# Side-chain preferences of a minibinder against a Bacillaceae protein

A tryptophan on a β-strand is the most distinctive residue of the site examined here, on a pyridoxamine 5'-phosphate oxidase putative domain-containing protein from Bacillaceae. The binder is an 85-residue minibinder with three helices. All structures and all effects on binding described below come from computation, not experiment.

Target sequence: MVNKSLPKQVQAFLNGQDFDQKKELAMYFVTVDDEGFPYKAMISVGEVIALDETTLRIALWEHSKSASFTKQEKKATLFLVLPPTAYDLQLTVTYVRTEAGQVIFEGALKQVKVDEAPYATIVSSVQCRFKEEQQTVQQWSMKHKLLKK

Starting binder sequence: SEEEEMLAKVKDSVKKAIIANLKLSGYEITPKVLKVIEKAMAKNFDKLKKIARDFLKYGSHGFVYAQPALEAFKIAQEVKAELDQ

In silico complex, binder last:
């Protein structure tokens, strides 16, 4: 089914709140490189916010290859797993500005693909643990102020 | 060299992020504040250099690109502590 609105669980996950409960889940921001291969960056809830049910803001390091390919392709997929469900958020992406060493993009939701298999259950997501968790979570609050401007 | 070019990019991004952090925290960016920032960045030079090396080694592997923002946040806390004395 093609959806143009974020599922409620995804919107709540990306709402810019409760970073401590969300910090270990890794998501993939996927674009296409110069050779036509998928090119991914792993990001956390600190790098993305849902402004509403159809609009995301994403921050990427201004000199990253992901930022460059995203500017060029103007499309990206945000992939995340909230067990038992996988979500592909397909975005039309526009450049908003560069600030504080970050490129800020706005993603307009084009399609949501929701994926569960009747023969298998997704039991976990990709997870990470930051060595400096408290400072990371605090830094994310500042990044979200930039994203919401 | 590639490392020198990457280090320059890392330093530029980190400095911009420190300045933004200070502005959001209510500090005025004066020449005195800029000097404190430069001293704090010089104190953390080895870490900034390691970030640049990690980018060249690991490139597009996810979280490595989050390092400049985190390092800038940490250095901004050092700058604030110095300014508040």
């Amino acid at each position: 089914m093609v959806n143009k609105s974020l599922p409620k669980q995804v919107q709540a996950f990306l709402n810019g709140q409760d970073f401590d409960q969300k910090k270990e889940l890794a998501m993939y921001f996927v674009t296409v490189d110069d050779e036509g291969f998928p090119y991914k960056a792993m990001i956390s809830v600190g790098e993305v916010i849902a402004l509403d049910e159809t609009t995301l803001r994403i921050a990427l390091w201004e000199h990253s290859k992901s930022a460059s390919f995203t500017k060029q392709e103007k499309k990206a997929t945000l992939f995340l797993v909230l067990p038992p469900t996988a979500y592909d958020l397909q975005l039309t992406v526009t450049y908003v500005r560069t600030e504080a060493g970050q490129v800020i993009f706005e993603g307009a939701l084009k399609q949501v693909k929701v994926d569960e298999a009747p023969y298998a259950t997704i039991v976990s997501s990709v997870q990470c643990r930051f060595k400096e968790e408290q400072q990371t979570v605090q830094q994310w609050s500042m990044k979200h102020k930039l994203l919401k401007k | 060299s590639e490392e020198e070019e990457m280090l320059a990019k890392v330093k530029d991004s980190v400095k911009k992020a420190i300045i933004a952090n200070l502005k959001l925290s209510g500090y005025e960016i004066t020449p005195k504040v800029l000097k404190v920032i430069e001293k704090a960045m010089a104190k953390n030079f080895d870490k900034l250099k390691k970030i640049a090396r990690d980018f060249l080694k690991y490139g597009s592997h996810g979280f490595v690109y989050a390092q400049p923002a985190l390092e800038a946040f940490k250095i901004a806390q050092e700058v604030k502590a110095e300014l508040d004395q």

In the starting model, binder helix 1 runs past target Trp61, Glu62 and Ala100 to Met142 and Leu146, and helix 2 adds Phe55 beside the tryptophan. The following loop lies near target Tyr39, while helix 3 reaches from target Met42 and Ile43 to the helix bearing Gln135. Each mutant is built on the best design so far and compared with it.

## The binder loop and the start of helix 3

His61Asp is predicted to tighten the binder's hold on the target. The histidine, in the binder loop, has no lasting partner. Aspartate hydrogen-bonds to target Tyr39, Ser64 and Ser66 and to the backbone of Lys65 and Ser66, while its own backbone pairs with that of target Met42. A small carboxylate is a good acceptor for hydroxyl and backbone amide groups, which probably explains the gain. Asp61 is carried forward.

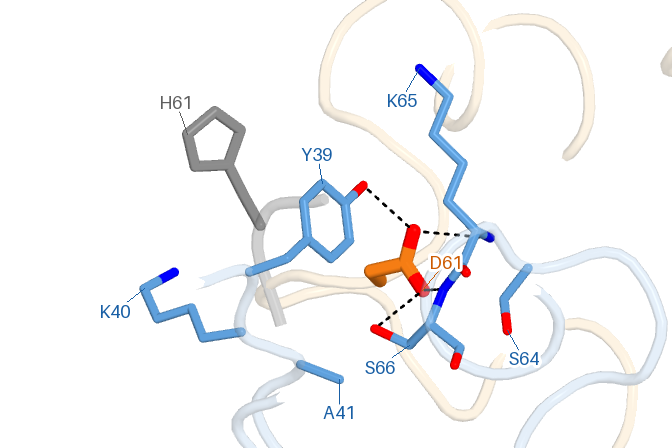
His61Asp near target Tyr39, Ser64, Lys65 and Ser66, with the old binder laid onto the new pose, the old side chain gray, the new one orange and target residues blue. Only one of the repeated predictions is pictured each time, with dashes for its possible hydrogen bonds; the description keeps to bonds found in a majority of the models.

Modelled binding under Tyr65Gly with Pro68Leu is improved. Binder Tyr65 lies against target Met42, Ile43 and Glu47, whereas glycine only grazes Trp61. Position 68 meets that tryptophan as either proline or leucine. Binder Ser60 and Phe63 gain hydrogen bonds to the backbone of target Met42, so removing the bulky ring may let this segment settle, although neither substitution is tested alone. Both are carried forward.

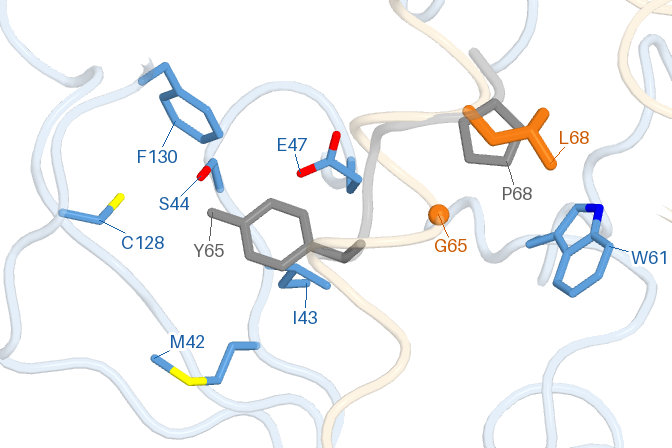
Tyr65Gly and Pro68Leu with target Met42, Ile43, Glu47 and Trp61.

## The tryptophan and the neighbouring strand and loops

For Ser13Met, the computed reading is a large loss in affinity. Ser13, in binder helix 1, sits against target Trp61 and hydrogen-bonds to it and to Glu62. Methionine touches target Trp61 and Gly101 but forms neither bond, and binder Lys9 and Val10 lose contact with the tryptophan. The position appears to need a small polar group that lets the helix lie close. Ser13 stays.

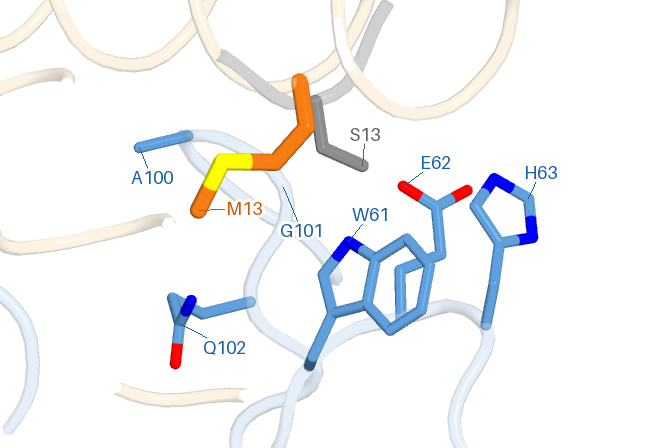
Ser13Met with target Trp61, Glu62 and Gly101.

Lys9Glu with Asp61Asn leaves the predicted hold looser. Binder position 9 touches target Trp61 and His63 with either charge, and Asn61 keeps the hydrogen bonds to target Tyr39, Ser66 and the nearby backbone. The contacts therefore explain little. A neutral amide may accept those bonds less strongly, or the new glutamate may be unwelcome near target Glu62. Neither substitution is kept.

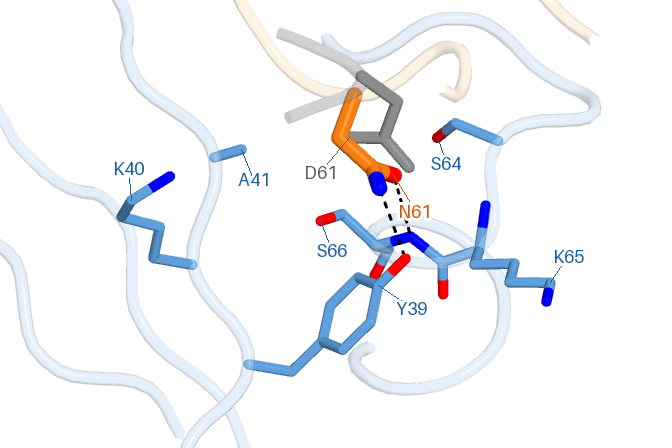
Asp61Asn with target Tyr39, Ala41, Lys65 and Ser66.

Under Lys9Ser, Asp61Ala and Ala69Met together, binding is predicted to be impaired. Ser9 retains the lysine's neighbours, and Met69 reaches target Gln102 and Lys143 from a position that had made only faint contact. Ala61, however, gives up the aspartate's whole hydrogen-bond network, and binder Ser60 and Phe63 lose their bonds to the backbone of target Met42. Release of the loop is the likeliest cause, though it is not isolated. The mutant is set aside.

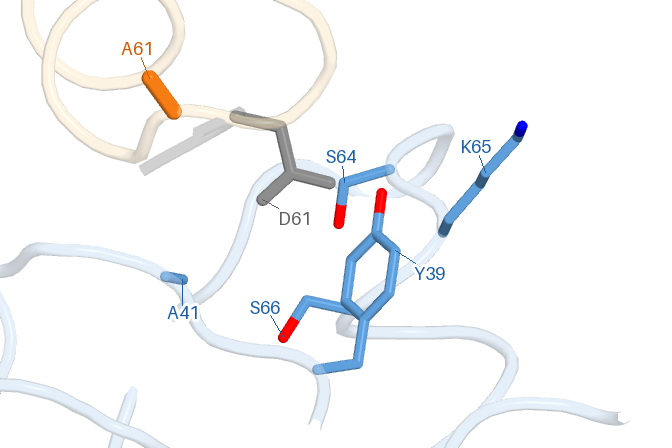
Asp61Ala with target Tyr39, Ser64, Lys65 and Ser66.

The expected result of Val10Glu, Phe63Ile and Lys74Arg is a large drop in affinity. Glu10 replaces a nonpolar contact with target Trp61 by a hydrogen bond. Ile63 keeps the backbone pairing with target Met42, but its shorter, branched side chain no longer reaches Ile43 or Cys128. Arg74, though still positive, loses the salt bridge to target Glu132. Separate parts of the interface change at once, so the blame cannot be assigned, and none of the substitutions is retained.

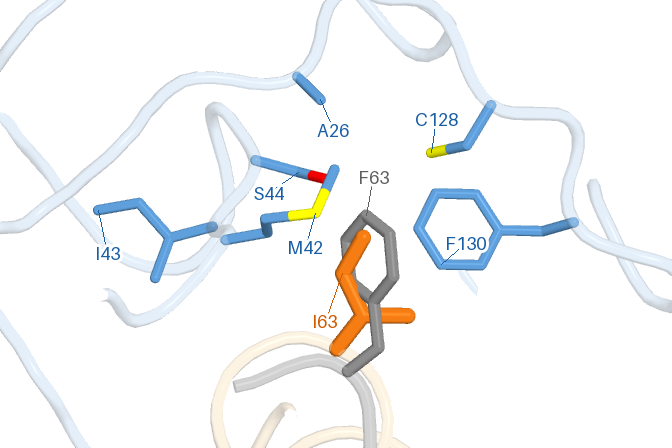
Phe63Ile with target Met42, Ile43 and Cys128.

Lys9Thr, Lys16Met and Ser60Tyr together loosen the modelled hold. Thr9 still meets target Trp61 and His63. Met16 remains against target Ala100 but, being uncharged, forfeits the salt bridge to Glu62. Tyr60 rests on target Met42 where serine had bonded to its backbone, and binder Leu24 slips off target Leu146. Trading polar bonds for nonpolar contact plausibly contributes to the loss. The best design so far is unchanged.

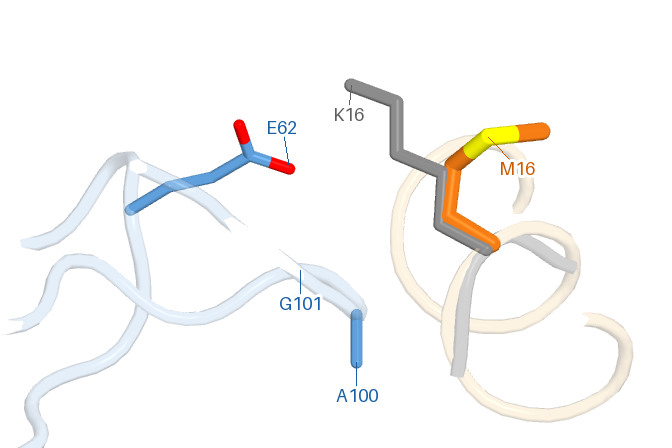
Lys16Met with target Glu62, Ala100 and Gly101.

Predicted binding under Phe63Met is preserved. Methionine keeps the backbone pairing with target Met42 and the side-chain contacts with Met42 and Cys128, exchanging Ile43 for Ala26. A long, flexible hydrophobic chain seems to fill this nonpolar patch about as well as a ring does. With no advantage to the change, Phe63 remains.

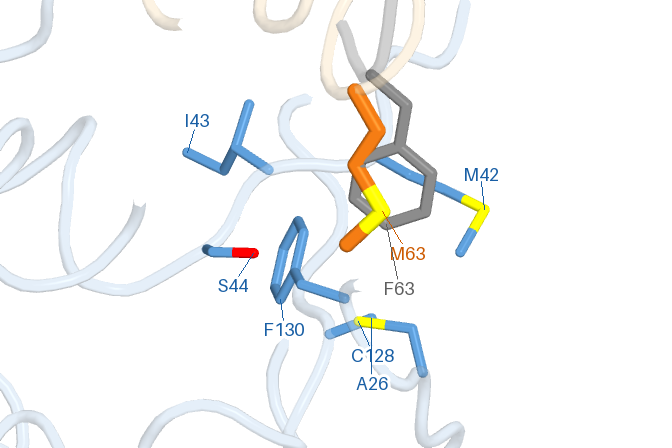
Phe63Met with target Ala26, Met42, Ile43 and Cys128.

## Along the three binder helices

For Ala17Gly with Phe55Ile, the calculation suggests no real difference in affinity. Binder position 17 only brushes target Ala100 before and after. Isoleucine takes over the contact of Phe55 with target Trp61, although binder Lys9 and Val10 lose theirs. An aromatic partner for the tryptophan thus appears unnecessary at position 55. The pair is not adopted.

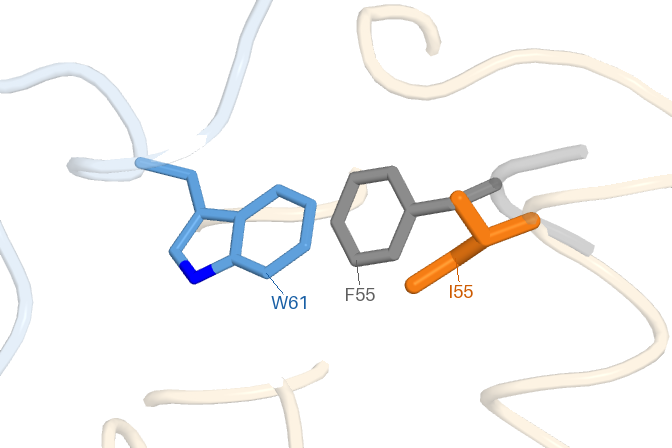
Phe55Ile beside target Trp61.

Asp12Gly leaves the predicted hold as it was. Binder Asp12 lies close to the like charge of target Glu62, and glycine removes that pairing without making a contact of its own. The repulsion may be weak, or its relief may be offset by glycine's poor fit in a helix. The substitution is not carried forward.

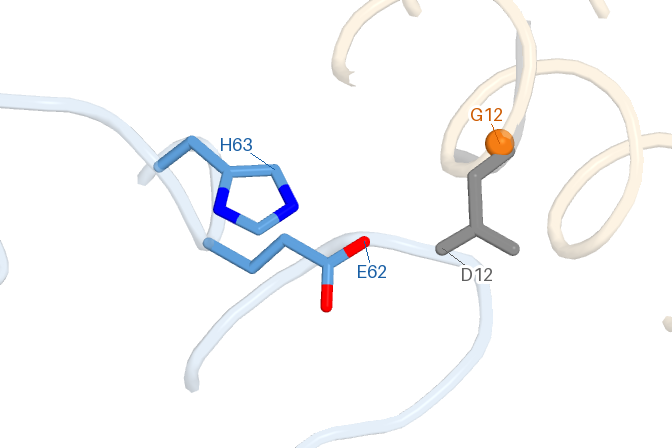
Asp12Gly near target Glu62 and His63.

With Phe55Val, computed binding is maintained. Even the smaller valine reaches target Trp61, while binder Ser60 trades its bond to the backbone of target Met42 for one to that of Lys65. As with isoleucine, a modest hydrophobic side chain seems sufficient here. The best design so far keeps Phe55.

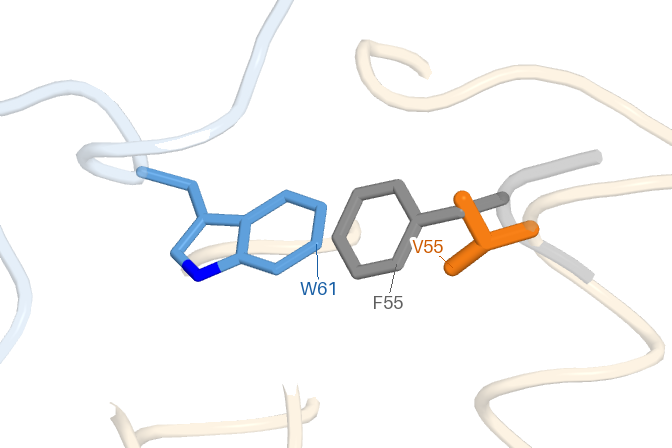
Phe55Val beside target Trp61.

Asn21Gln with Leu70Val is expected to make little difference to affinity. Either amide at binder position 21 only skims target Met142. Leu70 lies against target Glu132 and Gln135, whereas valine meets Thr136 instead. These contacts with polar side chains probably demand no exact shape. Neither change is kept.

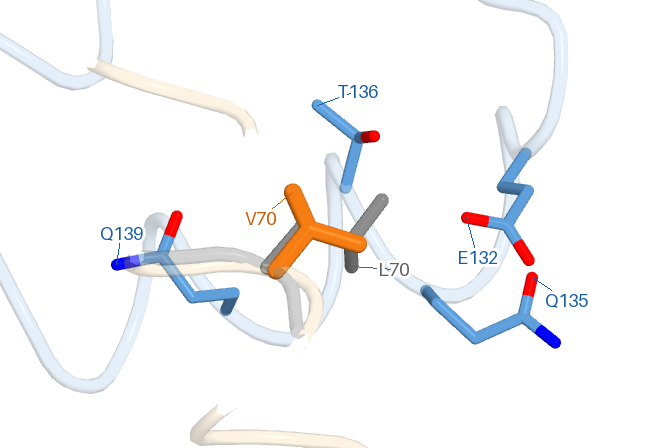
Leu70Val with target Glu132, Gln135 and Thr136.

Combining Leu24Ser, Phe55Ile and Phe63Met leaves the modelled hold weaker. Leu24 spans target Met142 and Leu146, but serine reaches only Met142. Ile55 still touches target Trp61, and Met63 stays on Met42 while leaving Ile43 and Cys128 for Phe130. Because the latter two substitutions are tolerated in earlier mutants, suspicion falls on the lost hydrophobic contact at position 24, although small costs could also be adding up. The mutant is dropped.

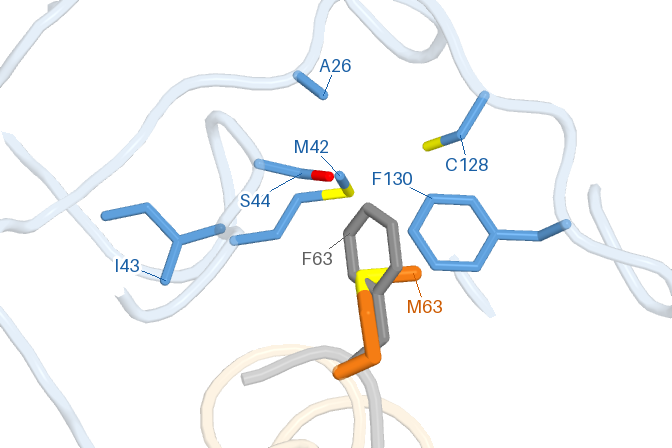
Phe63Met with target Met42, Ile43, Cys128 and Phe130.

## The polar pocket and the flanks of the tryptophan

Binding under Leu24Phe with Asp61Ala is predicted to suffer. Phe24 keeps target Met142 but exchanges Leu146 for Lys145. Ala61 makes only glancing contact with target Lys40, leaving the pocket formed by Tyr39, Lys65 and Ser66 without the aspartate's hydrogen bonds. This agrees with the earlier mutant containing Ala61, though a cost from the phenylalanine cannot be excluded. Leu24 and Asp61 stay.

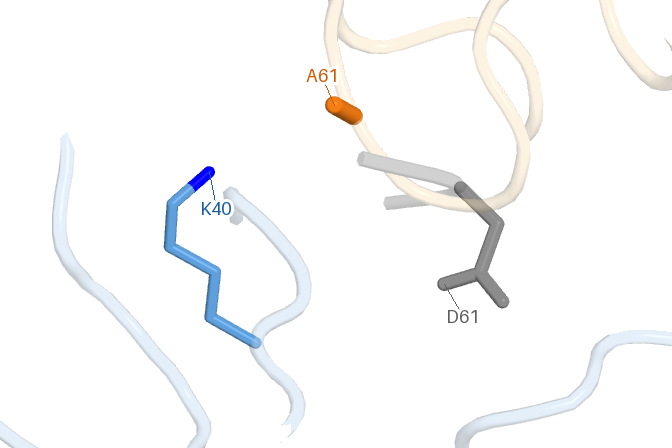
Asp61Ala near target Lys40, with the old binder laid onto the new pose.

The prediction for Ser13Trp is a large loss in affinity. The serine's hydrogen bonds to target Trp61 and Glu62 disappear, and the new indole touches and bonds to His63 instead. Binder Met6 and Lys9 also come away from target Trp61. As with methionine, a large side chain here seems to wedge helix 1 out of position, and a new hydrogen bond does not compensate. Ser13 is retained.

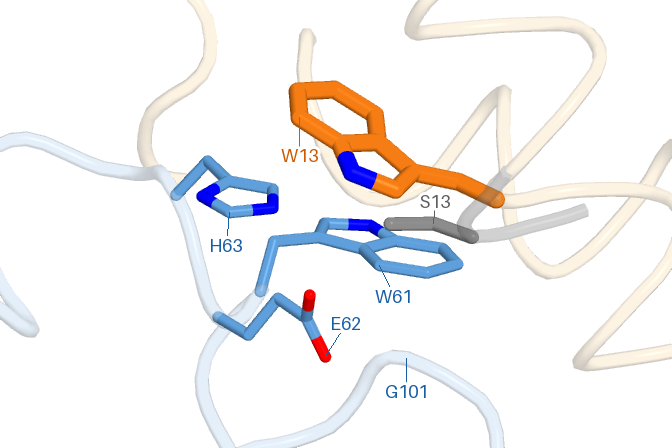
Ser13Trp with target Trp61, Glu62 and His63.

Ser60Trp, Asp61Tyr and Ala66Arg leave the computed hold far looser. Arg66 gains much that alanine lacks, including a salt bridge to target Glu47, a hydrogen bond to Ser44 and contact with Ile43 and Phe130. In the binder loop, however, Trp60 hardly reaches target Tyr39 and Tyr61 finds no stable partner. The loop's hydrogen bonds vanish, as does the backbone pairing of binder Phe63 with target Met42. The large rings probably cannot fit where the small polar residues sat, and any benefit from the arginine is hidden. The mutant is not kept.

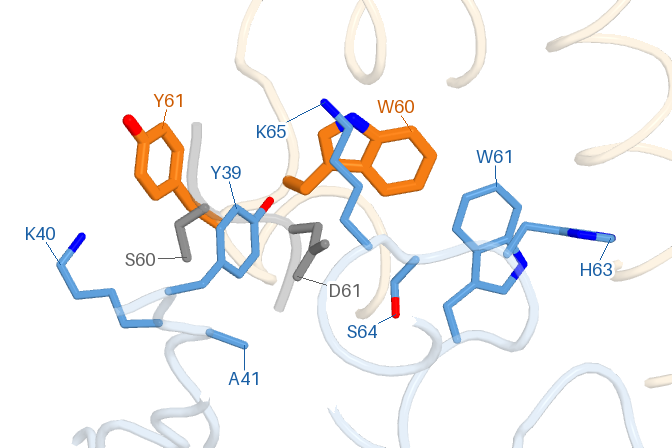
Asp61Tyr and Ser60Trp with target Tyr39, Trp61, Ser64 and Lys65.

Under Asp12Ser, Leu68Pro and Ala69Ser, predicted binding is improved. Ser12 removes the negative charge near target Glu62, and the restored Pro68 touches target Trp61 as leucine did. Ser69 forms a hydrogen bond to target Gln102, where alanine had only brushed Gln139 and Lys143. That bond is an attractive explanation, since removing the charge with glycine brings no gain, but none of these substitutions is isolated. All three are carried forward.

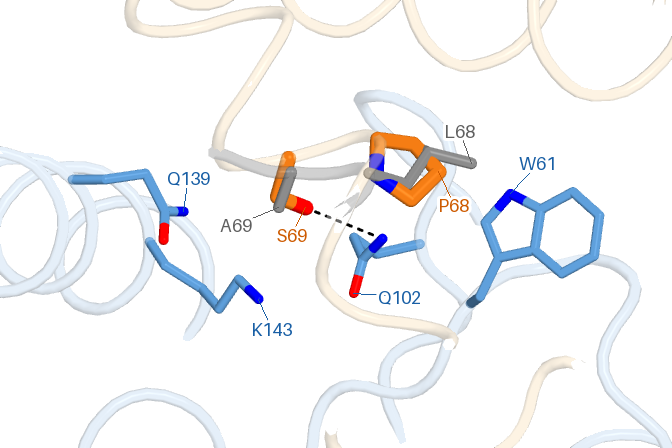
Ala69Ser and Leu68Pro with target Trp61, Gln102, Gln139 and Lys143.

## The interface as a whole

This last mutant is the best design overall. It differs from the start by Asp12Ser, His61Asp, Tyr65Gly and Ala69Ser, and it is predicted to bind far better, with a confidently modelled interface.

Final binder sequence: SEEEEMLAKVKSSVKKAIIANLKLSGYEITPKVLKVIEKAMAKNFDKLKKIARDFLKYGSDGFVGAQPSLEAFKIAQEVKAELDQ

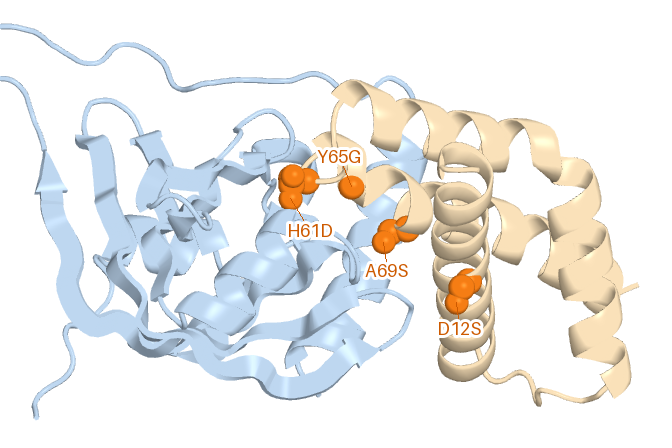
The final complex, with the target pale blue, the binder pale orange and the side chains that differ from the start as orange spheres.

The predictions favor small polar side chains at binder positions 13 and 61, and single substitutions support both preferences. Serine at 13 bonds to target Trp61 and Glu62, and aspartate at 61 engages target Tyr39, Ser66 and the adjacent backbone. Evidence from combined substitutions is less direct, but it favors binder Lys16 and Lys74 opposite target Glu62 and Glu132, serine at 60, glycine at 65, and serine at 69 facing target Gln102.

Among the nonpolar contacts, the models favor phenylalanine or methionine at binder position 63, over target Met42 and Cys128, and probably leucine at 24, across target Met142 and Leu146. Binder position 55 accepts smaller hydrophobic residues, and positions 12, 17, 21 and 70 tolerate the changes tried. The predictions argue most strongly against bulk at position 13, and also against large rings in the loop at 60 and 61 or any substitution that gives up the aspartate's hydrogen bonds, even when new contacts form elsewhere.